# A nanobody against an abasic site processing protein

The target, an abasic site processing protein from Schleiferilactobacillus: MCGRFYIDVRRNKRLREMADQLAAHDMPVKTGEVFPSDHTALIVPHDGKMALGSVVWGFPGFKPKQLIINARAESVMVKEMFKAPFTRERCVFPMSGFFEWTKDKEKNYFTDPEGHVLLVAGFLAHFPEGTRSIIMTTKPNATVAKVHDRMPLLIPHKDLKKWLFDTNYAVNRLTEEMADLNSTTDDPDAVLS

The starting nanobody: QVQLQESGGGLVQPGGSLRLSCAASGDGFSLMAVGWYRQAPGHQRELVAVKNTDGSTRYTESVKGRFTISRDNARKMVYLQMNSLKPEDTAVYYCNAVRFLRGLGYSAFQDYWGQGTQVTVSS

Predicted starting complex, target first:
Amino acid sequence: MCGRFYIDVRRNKRLREMADQLAAHDMPVKTGEVFPSDHTALIVPHDGKMALGSVVWGFPGFKPKQLIINARAESVMVKEMFKAPFTRERCVFPMSGFFEWTKDKEKNYFTDPEGHVLLVAGFLAHFPEGTRSIIMTTKPNATVAKVHDRMPLLIPHKDLKKWLFDTNYAVNRLTEEMADLNSTTDDPDAVLS
Amino acid sequence: QVQLQESGGGLVQPGGSLRLSCAASGDGFSLMAVGWYRQAPGHQRELVAVKNTDGSTRYTESVKGRFTISRDNARKMVYLQMNSLKPEDTAVYYCNAVRFLRGLGYSAFQDYWGQGTQVTVSS
């Protein structure tokens, strides 16, 4: 389960610029450690073009205060609650990295090997509470598998527009293997990193 | 979709004046905030002037009193009048428009940029 990620505005110029633009337009988003129910910076489709938005992470569940924060790539096309939103309104979560814990509760931070922004697949759905986002998950690559049995579905930067606007690409992406990541137990909040 | 095309750049002496123009095409120009940014070699792109949809304006401190942003919604034009030019004003100047998307159950925006026009202030 991907339930925590990081927006490093101190070290990542692109993410800082995105967060600053959103704040300047009265669309503030969570930076640093991002949790379910936070407003998150998203790349969303609108009229055939990308837009940058502030969207709450997590679909309302069947019980009060329940959140559904992940959708599995393996079942998104067969789950009634996911198929239509996935087909119609895909999005991307740009982030510095994401967290997973070992069974011994050791926190691991996963990042791009070259320090680029990670683009994590998601989609939007509309509820009485407002529009919500969900992160897609997939089988782990070799790096994440040492820590956890799921990982975020990653989108290569070159495929960003295809993910958003080409449903055939998006369906084919559901079964692709994920590129390797760096893993560290270093805290991204540390001043020296 | 909005497309932006700058013009009016060039070479000018210190103390001189220049007027930049930006022609917009496409739908929704009048609903967008507009602005000018500039980028000097080796520097990040910086805000110069903004004119918001409510008509309010904002300028970076180094250009206040010398530069004036204006717009003509009927002709879909944005202007930057630059007076008392200094060598430090040398940069590529970019026209910008921002479309705000609200009422979707969340808020978002889209940026539009021109290709830029060179302004060089040199004796």

Numbering runs sequentially along each chain, rather than by an antibody scheme. The nanobody's CDR3 loop lies across target helix residues Q21 to H25, nearby M27, and strands carrying V44, H46, L52, S54 and T131. All structures and outcomes here are predictions, untested in the laboratory. Each design is compared with the parent sequence, the best so far.

## The helix end and neighboring strands

Q: Binder F100 rests on target H25 and M27. What does F100→Y do?

A: It brings a predicted loss and is dropped. Tyrosine keeps both contacts and adds a hydrogen bond to H25, so the contacts do not explain the result.

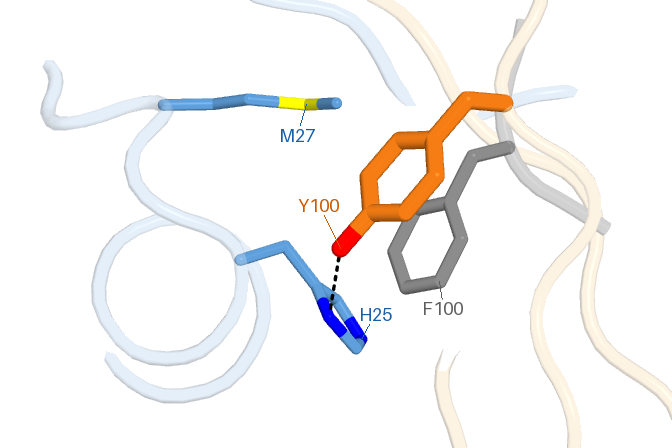
F100→Y beside target H25 and M27, with the old side chain gray, the new one orange and target residues blue. In every panel, a dashed line is a polar contact in that particular model; only those that persist from model to model count as bonds in the text.

Q: Binder V98 also touches target H25. How does V98→L fare?

A: This is predicted to be damaging. Leucine still meets H25, and the framework gains helix contacts, but binder F109 loses H25. The longer side chain may crowd its neighbor.

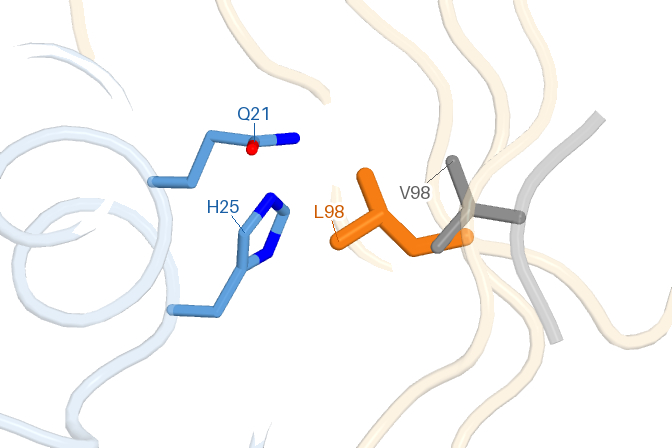
V98→L with target Q21 and H25.

Q: Binder F109 contacts target Q21, L22, H25, M27 and L52, while Q110 touches target A51 and hydrogen-bonds to the H46 backbone. What follows from F109→L with Q110→L?

A: A predicted gain makes this the parent sequence. L109 gives up Q21 but keeps the rest, including a backbone hydrogen bond with L52. L110 loses its hydrogen bond and lies against target K49 and A51. Framework Y37 and Q44 now hydrogen-bond to target Q21 and R16, respectively. Perhaps the leucines let the nanobody settle closer to the helix, though neither earns separate credit.

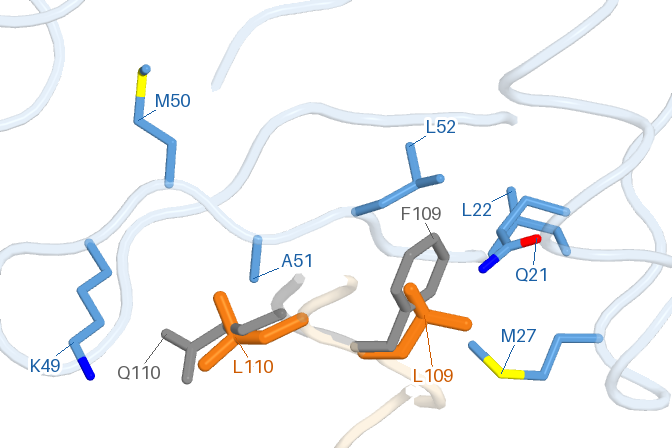
F109→L and Q110→L among target Q21, L22, M27, K49, A51 and L52.

## The strand-facing loop and its supports

Q: Binder S107 touches target M27 and pairs its backbone with target S54. What about S107→F?

A: The predicted loss is large, and no reliable binding pose emerges. A ring probably cannot fit where the backbones approach so closely.

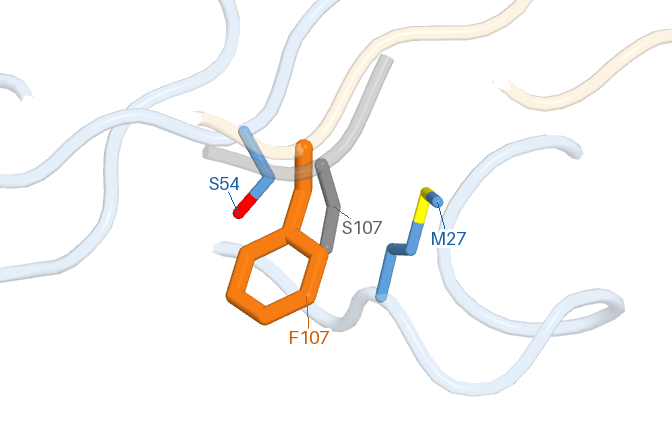
S107→F near target M27 and S54.

Q: In CDR2, R58 touches target A24 and hydrogen-bonds to its backbone; binder G105 pairs with the target T131 backbone. What happens with R58→I and G105→L?

A: Together they are predicted to be severely damaging, leaving the placement uncertain. Isoleucine lacks arginine's hydrogen-bonding side chain, and leucine restricts backbone shapes open to glycine. Either could matter.

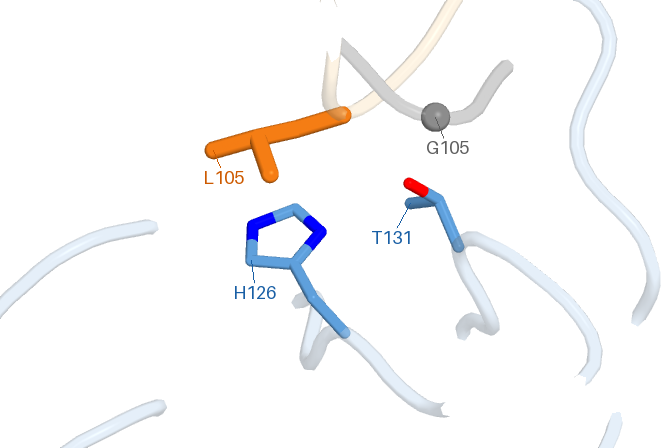
G105→L near target H126 and T131.

Q: Binder Y106 covers target V44, V55, L124 and T131, whereas A108 only grazes target M27, V44, L52 and G53. How do Y106→N and A108→G fare?

A: They give a large predicted loss, without a dependable pose. Asparagine may cover this largely nonpolar patch poorly, and glycine may loosen the loop.

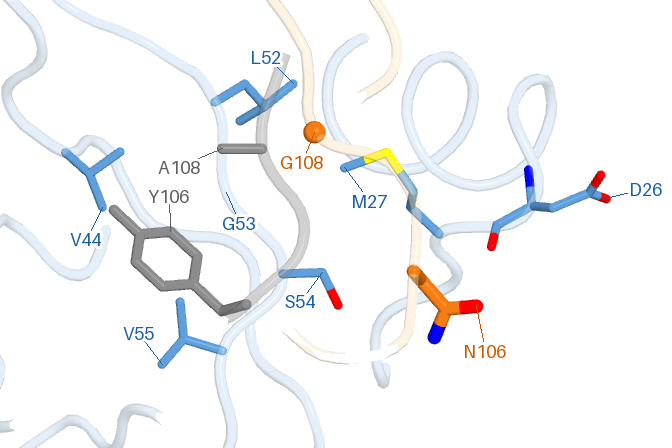
Y106→N and A108→G laid onto the earlier pose, by target M27, V44, L52 and V55.

Q: Starting from those same contacts, what do Y106→L and A108→L do?

A: The predicted loss is again large, with no convincing complex. Nonpolar side chains are not sufficient here; position 108 may lack room for leucine, though the effects cannot be separated.

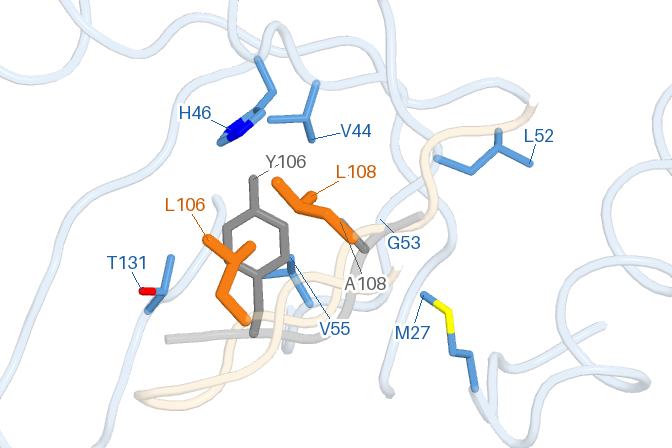
Y106→L and A108→L near target M27, V44, L52, V55 and T131.

Q: At the base of CDR3, N96 hydrogen-bonds to target Q21. What comes of N96→K?

A: It is predicted to be highly damaging, and the docking becomes unreliable. A long, charged lysine may be hard to accommodate against the helix.

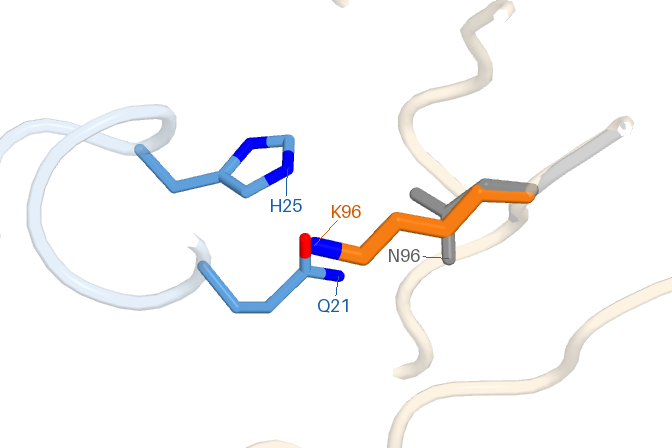
N96→K laid onto the earlier pose, beside target Q21 and H25.

Q: Binder Y106 covers the target V44 patch, and S107 meets target M27 and S54. What if Y106→S accompanies S107→L?

A: A large predicted loss follows, with no trustworthy pose. Serine offers little surface for the patch, while leucine may crowd position 107, as phenylalanine seems to.

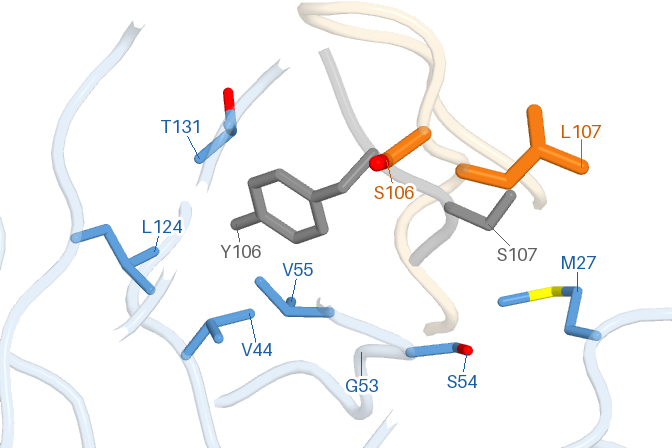
Y106→S and S107→L laid onto the earlier pose, near target M27, V44, S54 and V55.

Q: Binder R58 contacts target A24, and V98 contacts target H25. How does R58→F with V98→L turn out?

A: The pair is predicted to be very damaging and cannot be placed confidently. V98→L alone was unfavorable earlier, and removing arginine's hydrogen bond may add to the cost.

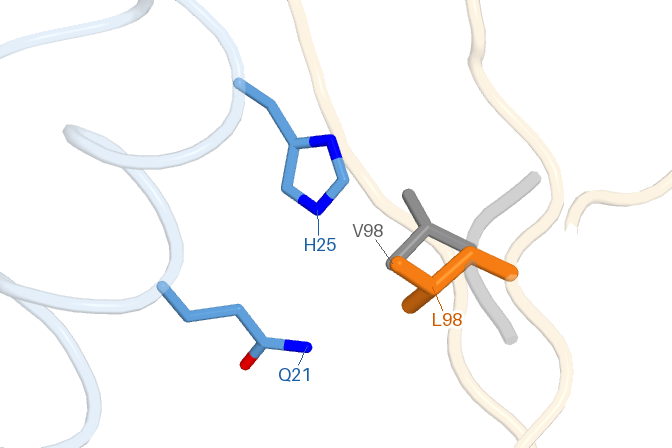
V98→L next to target Q21 and H25.

## The CDR3 tip and flanks

Q: Binder F100 still rests on target H25 and M27. What does F100→Y do alongside L109 and L110?

A: This time it gives a predicted gain and joins the parent sequence. Tyrosine again keeps both contacts and hydrogen-bonds to H25. The contacts do not explain the reversal, but the leucines may position the ring more favorably. A replacement's value can depend on its surroundings.

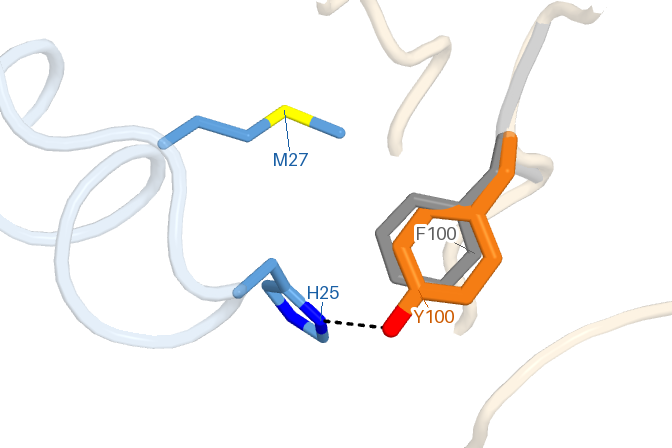
F100→Y against target H25 and M27.

Q: Binder L104 hydrogen-bonds through its backbone to target T131, and D111 hydrogen-bonds to target Q21. What results from L104→Y with D111→E?

A: The result is a predicted loss. Y104 reaches target V44, E89, L124 and H126, hydrogen-bonding to E89 and the P45 backbone, and E111 keeps Q21. However, binder G105 loses its bond to T131, and Y106 loses V44 and L124. The new ring may displace contacts as much as add them.

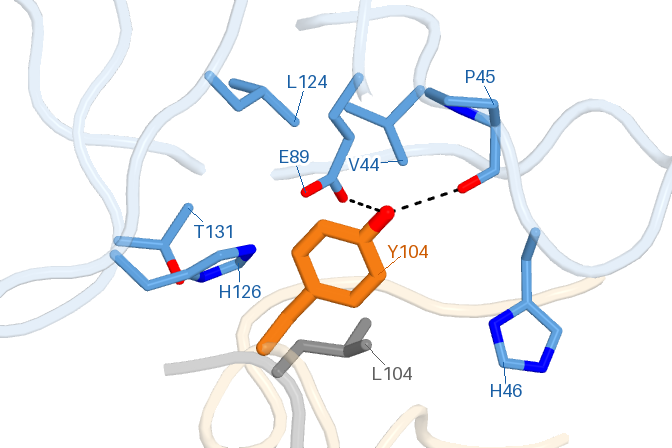
L104→Y among target V44, P45, E89, L124, H126 and T131.

Q: Binder V98 touches target H25, and S107 lies against target M27 and S54. What about V98→N with S107→Y?

A: The predicted loss is large, and no credible pose is found. This fits a size limit at 107, although a polar residue at 98 could contribute.

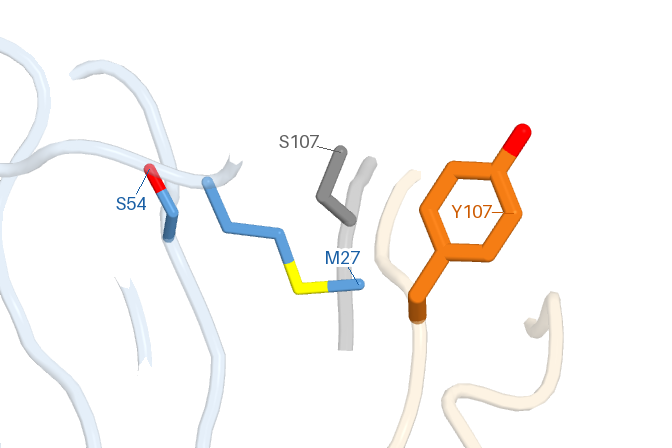
S107→Y laid onto the earlier pose, beside target M27 and S54.

Q: The parent sequence retains the bonds from L104 to target T131 and from D111 to target Q21. How do L104→P and D111→N fare?

A: They are predicted to be advantageous and are carried forward. P104 takes over backbone pairing with T131 from binder G105, N111 keeps the bond to Q21, and CDR2 N52 gains one to target H25. Proline may steady the turn, and removing a negative charge near the helix's acidic residues may help; neither is tested alone.

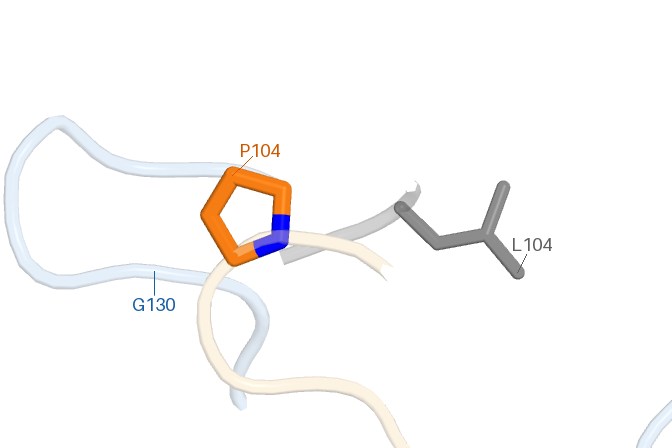
L104→P near target G130, with the old binder laid onto the new pose.

## Across the helix and sheet

Q: Binder N96 now only brushes target Q21, as R102 does target H25 and M27. What do N96→S and R102→Y do?

A: They produce a large predicted loss. Y102 rests on M27, but S96 makes no lasting target contact, and framework Q44 loses target R16. Lightly contacting residues may still help orient the nanobody.

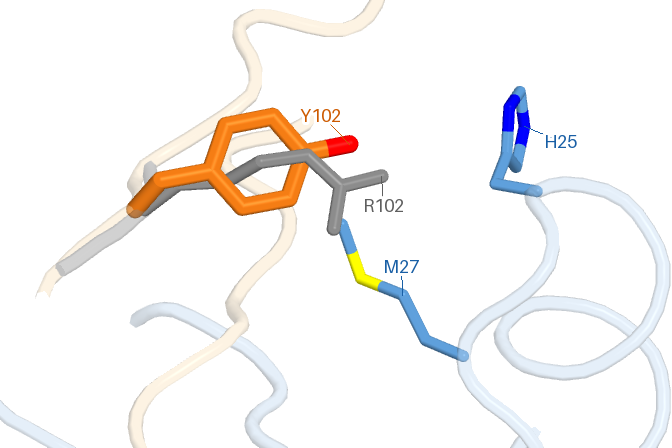
R102→Y beside target H25 and M27.

Q: Binder L101 touches target H46, while L109 contacts target Q21, L22, H25 and M27 and pairs with L52. What happens with L101→P and L109→F?

A: This design is predicted to be severely damaging, with its pose unresolved. Phenylalanine fitted at 109 originally, so proline distorting the loop is plausible, but the ring may also no longer suit its surroundings.

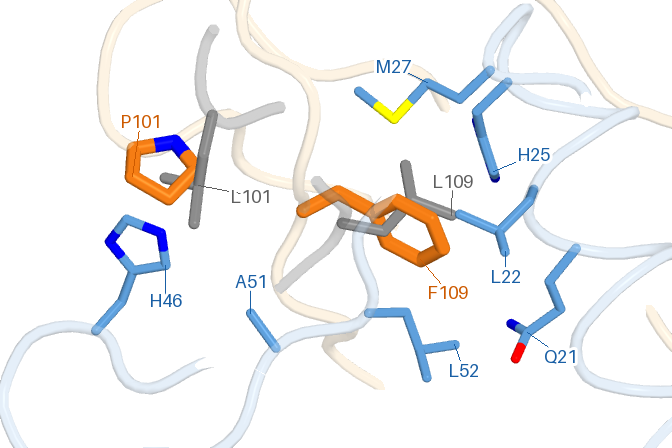
L109→F and L101→P with target Q21, L22, H25, M27, H46 and L52.

Q: CDR2 V50 touches target H25, and binder Y106 covers target V44, V55 and T131. What follows from V50→I with Y106→P?

A: A predicted loss leaves the parent sequence unchanged. I50 adds target A24, and P106 trades V55 for L124. Binder G105 gains a hydrogen bond to T131, but P104 loses its backbone pairing there and N52 loses H25. Both loops may shift unfavorably, although a pose survives without tyrosine at 106.

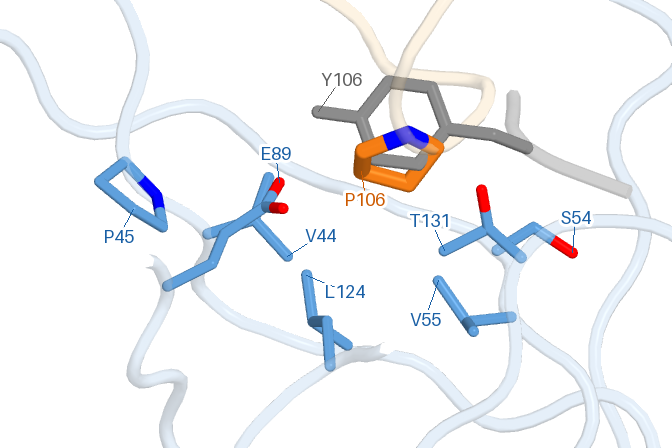
Y106→P among target V44, V55, L124 and T131.

## What this target wants

The best design combines F100→Y, L104→P, F109→L, Q110→L and D111→N, for a large predicted gain over the start and a confidently modelled interface.

Its sequence: QVQLQESGGGLVQPGGSLRLSCAASGDGFSLMAVGWYRQAPGHQRELVAVKNTDGSTRYTESVKGRFTISRDNARKMVYLQMNSLKPEDTAVYYCNAVRYLRGPGYSALLNYWGQGTQVTVSS

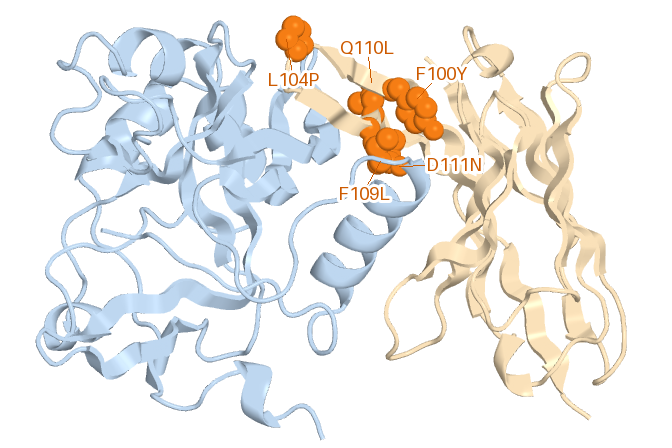
The final complex, target pale blue and binder pale orange, with side chains changed from the start as orange spheres.

The predictions favor a CDR3 whose backbone pairs with the target: P104 with T131, S107 with S54, and L109 with L52. Around target H25, they favor compact valines at binder 50 and 98, hydrogen bonding from N52 and, with leucines at 109 and 110, tyrosine at 100. Nonpolar surfaces suit the rest of the strip, with binder L109 on target L22 and M27, L110 on A51, L101 on H46, and Y106 on V44 and V55.

Polar partners suit the helix: binder Y37 and N111 meet target Q21, Q44 meets R16, R45 forms a salt bridge with E17, and R58 reaches the A23 backbone.

The predictions argue most directly against bulk at binder 107, lysine at 96 and leucine at 98. More tentatively, since the evidence comes from paired replacements, they favor keeping R58, G105, Y106 and A108, and avoiding larger side chains that disturb the loop's existing contacts.